# A nanobody against a Planctomycetota acyl-CoA thioesterase

The nanobody covered a patch of the acyl-CoA thioesterase from a Planctomycetota bacterium where one helix runs out into a loop, beside a second helix near the C-terminus. Every statement here about binding came from a prediction of the interface, with structures and outcomes alike computed rather than measured.

Target sequence: MPEPHELRIPVRYSETDQMGVVHHGSYVIWLEEGRTALMASLGFPYDEVEKRGFAMAVRNLDLRYREPAKYGDTVLVRTTVERFRSASILYHYEVLRELDQRRLAEGAAEVACLNLRRGWAPAQLPTDIRTALENYLNGPT

Starting nanobody: DVQLQASGGGSVQAGGSLRLSCVASQNIDRFNSMGWYRQVPGSQRERVALIYRKSPTYAGSVEGRFTISRDNAKNSIYLQMNNLKPEDSAVYYCRAYRNDSYWGQGTQVTVSS

Structure prediction before any mutation:
Amino acid sequence: MPEPHELRIPVRYSETDQMGVVHHGSYVIWLEEGRTALMASLGFPYDEVEKRGFAMAVRNLDLRYREPAKYGDTVLVRTTVERFRSASILYHYEVLRELDQRRLAEGAAEVACLNLRRGWAPAQLPTDIRTALENYLNGPT
Amino acid sequence: DVQLQASGGGSVQAGGSLRLSCVASQNIDRFNSMGWYRQVPGSQRERVALIYRKSPTYAGSVEGRFTISRDNAKNSIYLQMNNLKPEDSAVYYCRAYRNDSYWGQGTQVTVSS
């Protein structure tokens, strides 16, 4: 398994309720930021993929919440690609608190590749992205 | 806060070679991927080479002629360009990827027929 990509996110005030507890929906946004950063680190920033006529849309999302994050925390979003198919990528996630390394949440998302120019129909992942994912999954680093 | 400095451009006759260098201000081990782009006036920048750790990938138009390499001891990546063609004339930019992307200043490559 490749080493996880790690994104450091200081909790934003807008992500919390009156008691400073992060809303469970905020984690979904953190996961999106995590996979976006992973793919950018492989050489595929999302805005450039979109300019080529492709979109990535969540098909399935699974999250398990262990402990709440709070305002004042910094979280580490650890993301890997578990596998990919012709038109989708399966990501795995852990969310840790930076200070004490406790696992706050874990999950997975399956993200589908869609063709913006063909009514958002499923599309095969572009060849350069597939090659990069193969190198990511199979190469020692 | 990472700065990239590209160099090595110049004028060369078709069939010739050039080697571009890109020196980073910090240890490049922190970047999984680095790459080279080129831009002709009036067009968007297009990637010609990407290196993910040790694994290079190339645009079809340059495969077999260009080689990207990485020297962590010198905080540098290189682009060896062989068998240059007039259509390879462009400003070449290096790029490092992390959460955000970092760009070098361009270096001009001119290939005369």

Residues are numbered sequentially along each chain, without an antibody numbering scheme. At the start, binder S33 (CDR1), L50 (CDR2) and Y97 (CDR3) lay along target residues A40 to P45, while binder Y52 (CDR2) rested against target L42, N135 and Y136. Salt bridges joined binder R47 to target D128 and binder R95 to target E48. Each mutant was made from, and compared with, the best design so far, called the working design.

## The helix end and the CDR1 and CDR3 loops

N32F/Y97P, in CDR1 and CDR3, was predicted to be deleterious. Binder N32 had only grazed target S41, whereas Y97 had covered target A40, S41, G43 and P45. The mutant could not be placed reliably. Proline removes the aromatic ring and restricts the backbone, a plausible cause, though N32F may have contributed.

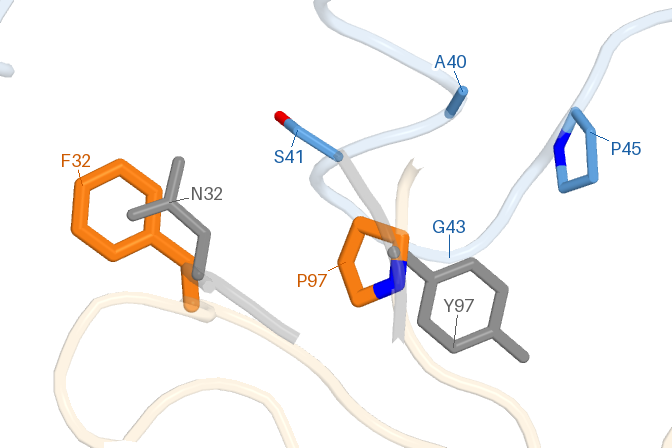
Y97P and N32F beside target A40, S41, G43 and P45, with old side chains gray, new ones orange and target residues blue. Each close-up shows one of several predicted models, with close polar atoms joined by dashes; some don't hold up in repeat predictions, and the text doesn't count them.

With D100E in CDR3, computed binding went down. D100 had made no lasting contact with the target, and the mutant had no dependable pose. The contacts did not explain why one extra methylene mattered.

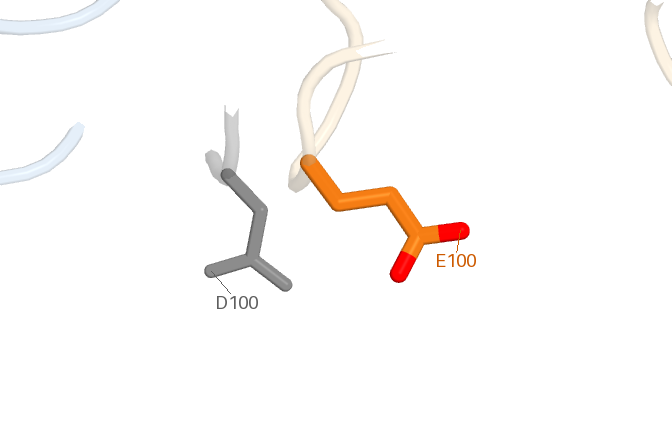
D100E, with no target residue near enough to be drawn.

S33T/S55A/N99D, one replacement in each CDR, increased predicted affinity and became the working design. T33 kept a hydrogen bond to the backbone of target S41 and still leaned on L42, although serine's other hydrogen bonds were gone. A55 sat against target N135 as S55 had, and D99 only brushed target H5 and A40. Threonine's branched side chain may have steadied CDR1, but the three effects could not be separated.

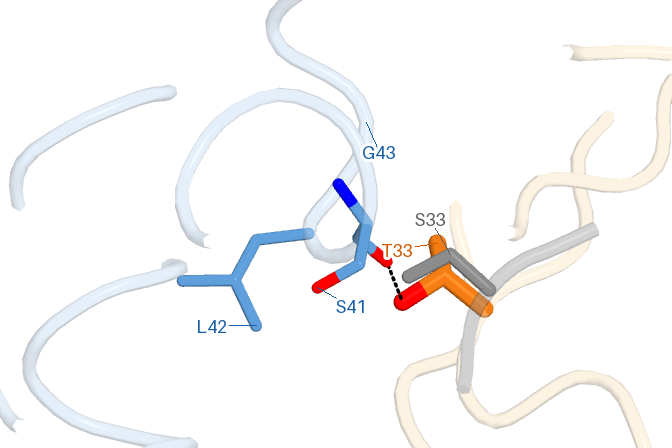
S33T beside target S41, L42 and G43.

## CDR2 and the middle of the patch

Predicted binding was stronger with R53K/P56A in CDR2, and both were carried forward. R53 had formed a salt bridge with target E3, while K53 merely skimmed target P140. A56 lost proline's faint contact with target N135. These thinner contacts did not account for the gain; removing proline may have let the backbone relax.

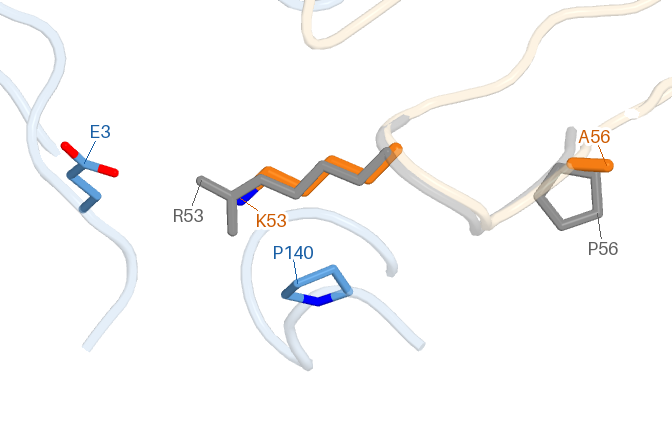
R53K and P56A with target E3 and P140.

T33F/Y97M, in CDR1 and CDR3, sharply decreased predicted affinity. T33 had hydrogen-bonded to the backbone of target S41, and Y97 had lain against S41 and G43. No reliable complex emerged. Phenylalanine has no hydroxyl and may be too bulky so near the target backbone, while methionine trades a flat ring for a flexible chain. Either could have been responsible.

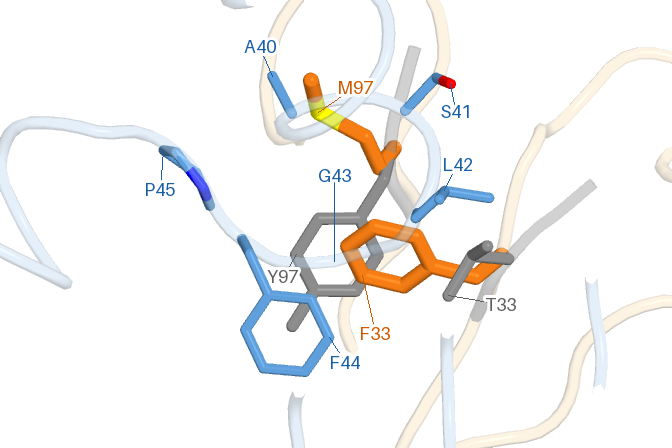
T33F and Y97M laid onto the earlier design's pose, beside target A40 to P45.

The CDR2 pair Y52W/A55T was predicted to be strongly deleterious. Y52 had spanned target L42, N135 and Y136, with A55 also against N135, and the mutant's placement was uncertain. Both replacements added bulk beside the same target helix, so crowding was a reasonable inference.

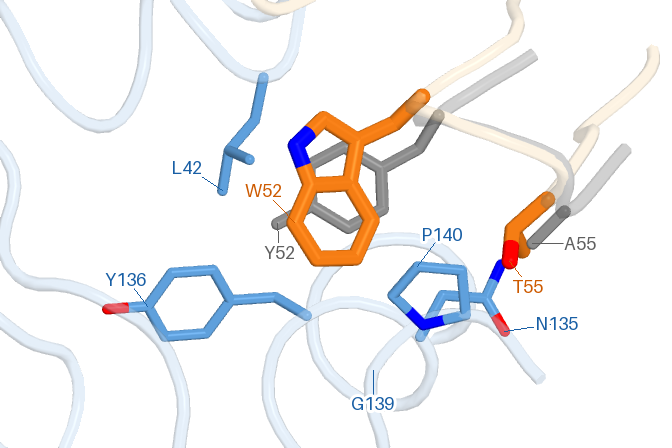
Y52W and A55T near target L42, N135, Y136 and P140.

For Y52D/R95V/S101V, across CDR2 and CDR3, computed binding went down steeply. The replacements removed the ring that had met target L42, N135 and Y136, along with the positive charge paired with target E48. S101 had been only marginally in contact with target P45. The mutant lacked a trustworthy pose, and losing two anchors together was the likeliest reason.

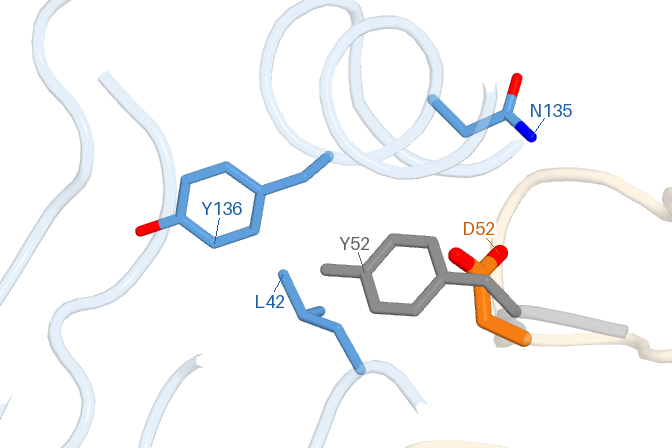
Y52D laid onto the earlier design's pose, with target L42, N135 and Y136.

## The aromatic contacts and their neighbours

Y97F alone, in CDR3, was predicted to be beneficial and entered the working design. Y97 had been touching target S41 and G43; F97 reached A40 and P45 as well. Elsewhere, binder R98 gained a backbone-to-backbone hydrogen bond with target S41, binder D99 met target L7, and binder K53 formed a salt bridge with target E3. Shedding the hydroxyl probably let the ring settle more closely on this shallow, largely nonpolar surface.

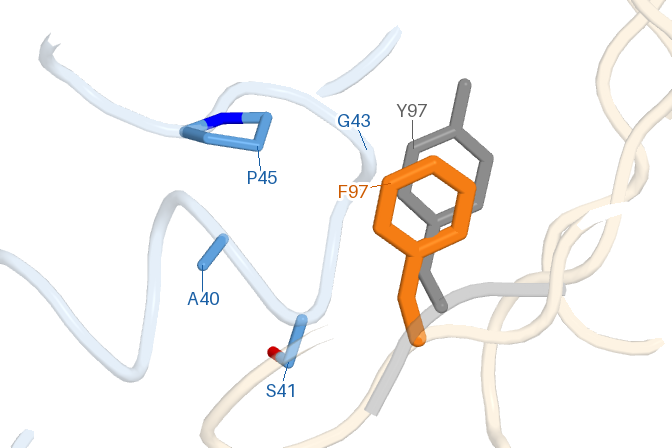
Y97F against target A40, S41, G43 and P45.

Y52N in CDR2 made predicted binding weaker. Where tyrosine had bridged target L42, N135 and Y136, asparagine scarcely reached N135. Binder L50 lost target F44, binder A55 lost target N135, and the salt bridge to target E3 broke. New contacts from binder N32 and K54 apparently could not make up for the missing ring.

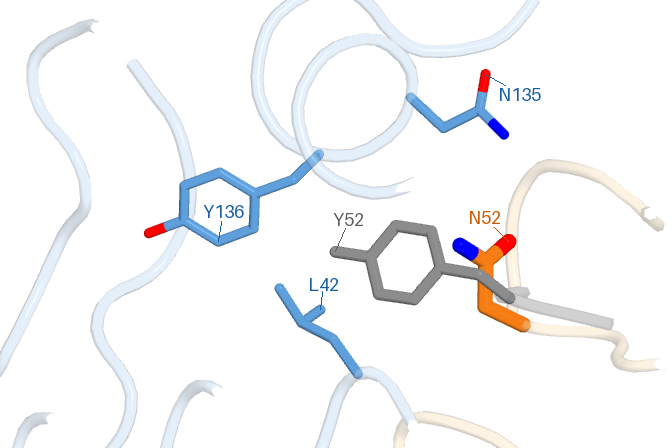
Y52N with target L42, N135 and Y136.

Computed binding went up with M34F in CDR1, which was kept. Neither residue had a steady contact with the target. Binder R47 no longer touched target F44 or sat near the like charge of target R52. Position 34 usually points into a nanobody's core, so the benefit may have come indirectly, through internal packing or eased repulsion.

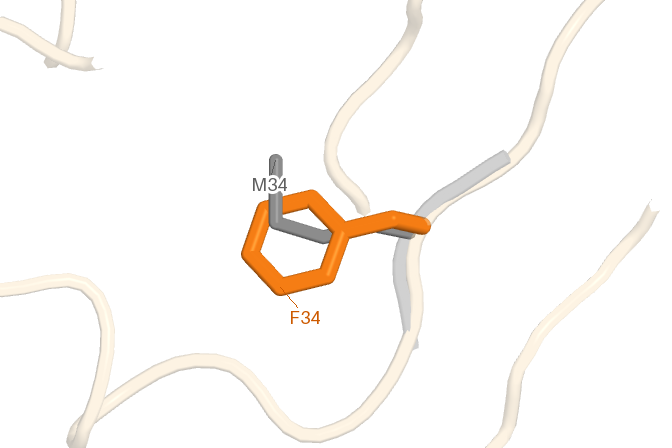
M34F, with no target residue within drawing distance.

Predicted affinity decreased with L50I/K54R in CDR2. L50 had rested on target F44, whereas I50 only grazed L42 and G43. R54 kept lysine's contact with target T141 and added a hydrogen bond to its backbone. A bond to the probably mobile chain end may have been worth less than the lost hydrophobic contact.

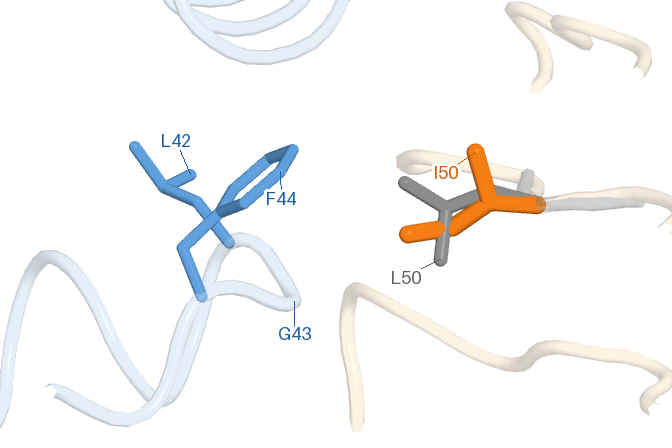
L50I beside target L42, G43 and F44.

T33S/F97Y restored two starting residues, and predicted binding was much weaker. S33 still bonded to the backbone of target S41 and touched L42, and Y97 covered target S41, G43 and P45 just as F97 had. Binder Y37 even gained a hydrogen bond to target E48. The contacts did not explain the drop, though its direction agreed with the earlier Y97F result.

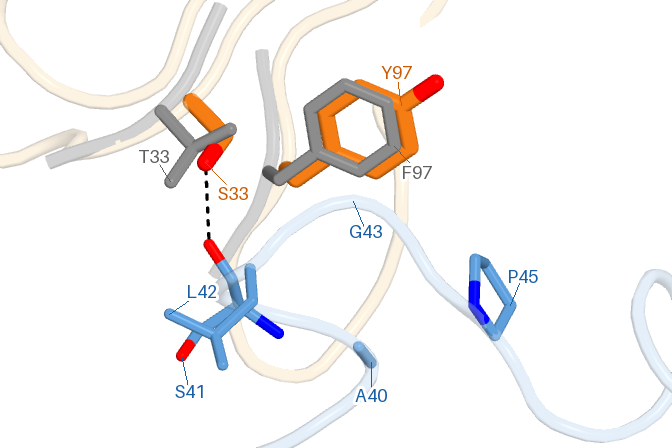
F97Y and T33S with target A40, S41, L42, G43 and P45.

T33A/R95F, in CDR1 and CDR3, brought a large decrease in predicted affinity. Alanine lacks the hydroxyl that T33 had offered near the backbone of target S41, and phenylalanine cannot replace arginine's salt bridge to target E48. With no credible pose for the mutant, these losses were inferred from chemistry, and their shares remained unknown.

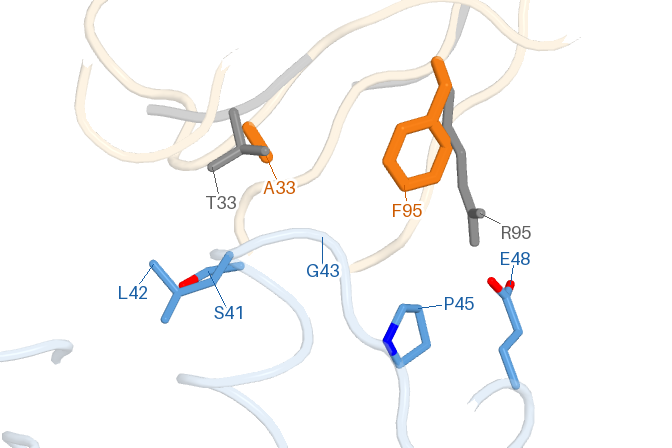
T33A and R95F laid onto the earlier design's pose, near target S41, L42, P45 and E48.

## The rim at CDR2 and CDR3

K53R/T57D in CDR2 was predicted to be neutral, and the working design stayed as it was. K53 had by then been only loosely near target E3, P140 and T141; R53 lay against P140 and hydrogen-bonded to its backbone. D57 made firmer contact with target T131 than threonine had, while binder A55 lost target P140. The contacts seemed to rearrange without net benefit.

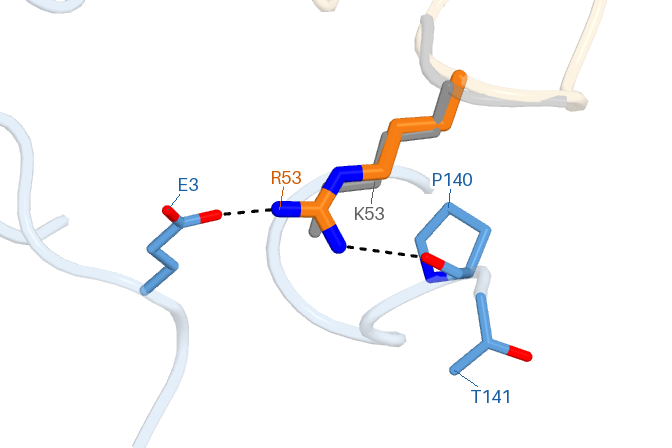
K53R near target E3, P140 and T141.

With D100E/S101G in CDR3, predicted affinity increased, and the pair was adopted. Neither old residue had steadily touched the target. E100 now brushed target A40, G101 made no contact, and binder F97 regained target A40. Since D100E alone had been unfavourable in the starting design, glycine may have helped the loop adjust, but the background had also changed in between.

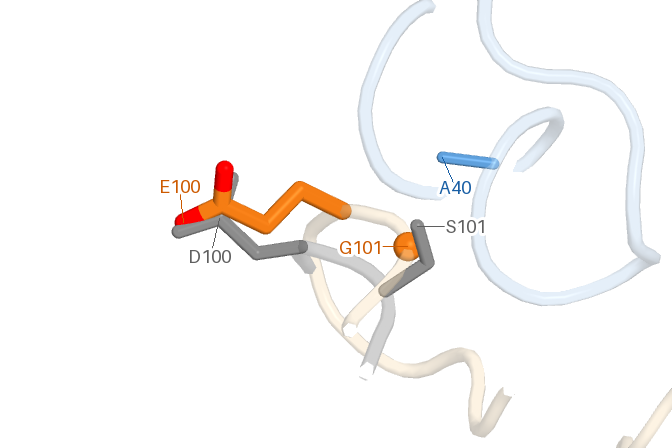
D100E and S101G near target A40.

Computed binding went far down with R98Q/D99Y in CDR3. The backbone of R98 had hydrogen-bonded to that of target S41, and D99 had bonded to target H5 while touching L7. Afterwards Q98 barely reached target A37, and Y99 lay on target T36. Glutamine could make the same backbone bond, so its loss suggested a shifted pose, perhaps driven by the bulky tyrosine.

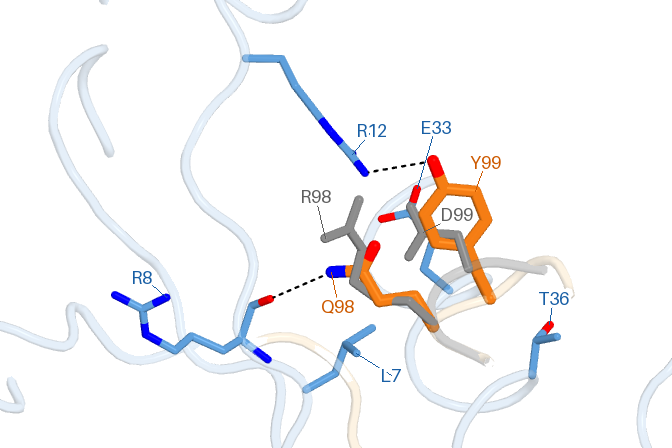
D99Y and R98Q, with the old binder laid onto the new pose, near target L7, R8, R12, E33 and T36.

## Around target L42

Y52D by itself, in CDR2, was predicted to be deleterious. Y52 had contacted target L42, N135, Y136 and P140, whereas aspartate kept only a glancing contact with N135. Binder N32 and K54 picked up contacts, much as they had with Y52N. Because the neutral amide had also lost ground, the missing ring was a better explanation than the added charge.

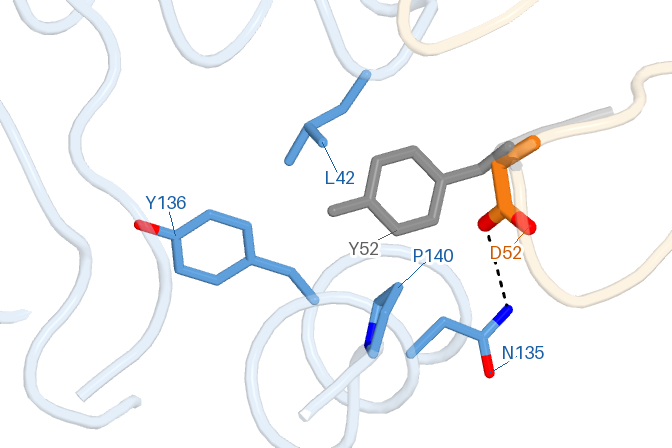
Y52D with target L42, N135, Y136 and P140.

T33S/E100F, in CDR1 and CDR3, gave weaker predicted binding. S33 retained threonine's contacts with target S41 and L42, and F100 skimmed target A40 as E100 had. Binder Y37 gained a hydrogen bond and packing with target E48. The contacts offered no clear cause; the lost methyl group or an exposed phenyl ring might have carried the cost.

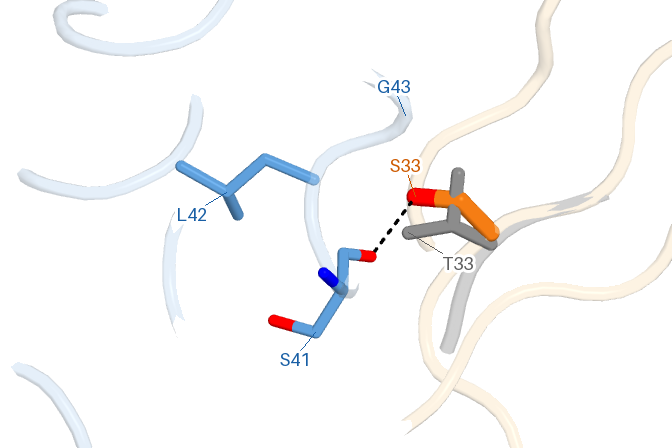
T33S beside target S41, L42 and G43.

## The whole interface

The best design was the one reached with D100E/S101G. Relative to the start it carried S33T/M34F/R53K/S55A/P56A/Y97F/N99D/D100E/S101G. Its predicted binding was far stronger, and its interface was modelled with confidence.

Final nanobody: DVQLQASGGGSVQAGGSLRLSCVASQNIDRFNTFGWYRQVPGSQRERVALIYKKAATYAGSVEGRFTISRDNAKNSIYLQMNNLKPEDSAVYYCRAFRDEGYWGQGTQVTVSS

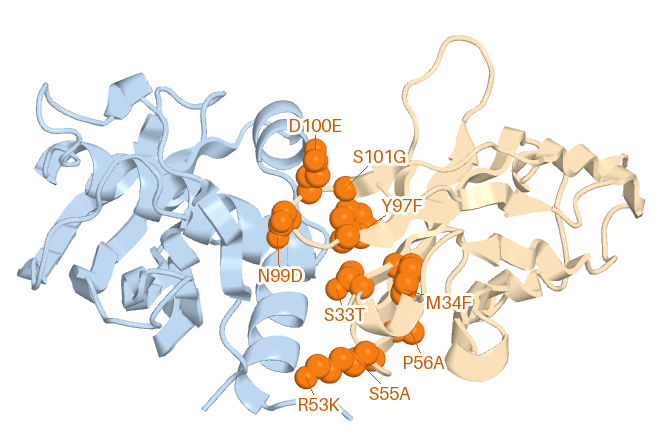
The whole final complex, with the target pale blue, the binder pale orange and side chains that differ from the start as orange spheres.

The predictions favoured a binder that fitted closely around target A40 to P45. At binder position 97 they preferred phenylalanine to tyrosine. At 33 they favoured a small hydroxyl-bearing residue against target S41 and L42, apparently threonine, though it was never changed alone. At 52 they favoured tyrosine, whose ring linked target L42 with N135, Y136 and P140.

Polar contacts surrounded this centre. Binder R95 and K53 paired with target E48 and E3 respectively, the latter only intermittently. Binder R47 and R98 hydrogen-bonded to the target backbone at G43 and S41, and binder D99 met target H5 and L7. Phenylalanine at 34 was favoured without touching the target, and small residues at 55, 56 and 101 appeared in beneficial combinations.

The predictions argued most clearly against short polar residues at 52. Combined replacements also warned against bulk at 33, 52, 55 or 99, against losing the ring at 97, and against removing the positive charge at 95. Extra hydrogen bonds to the target's C-terminal tail came with no predicted gain.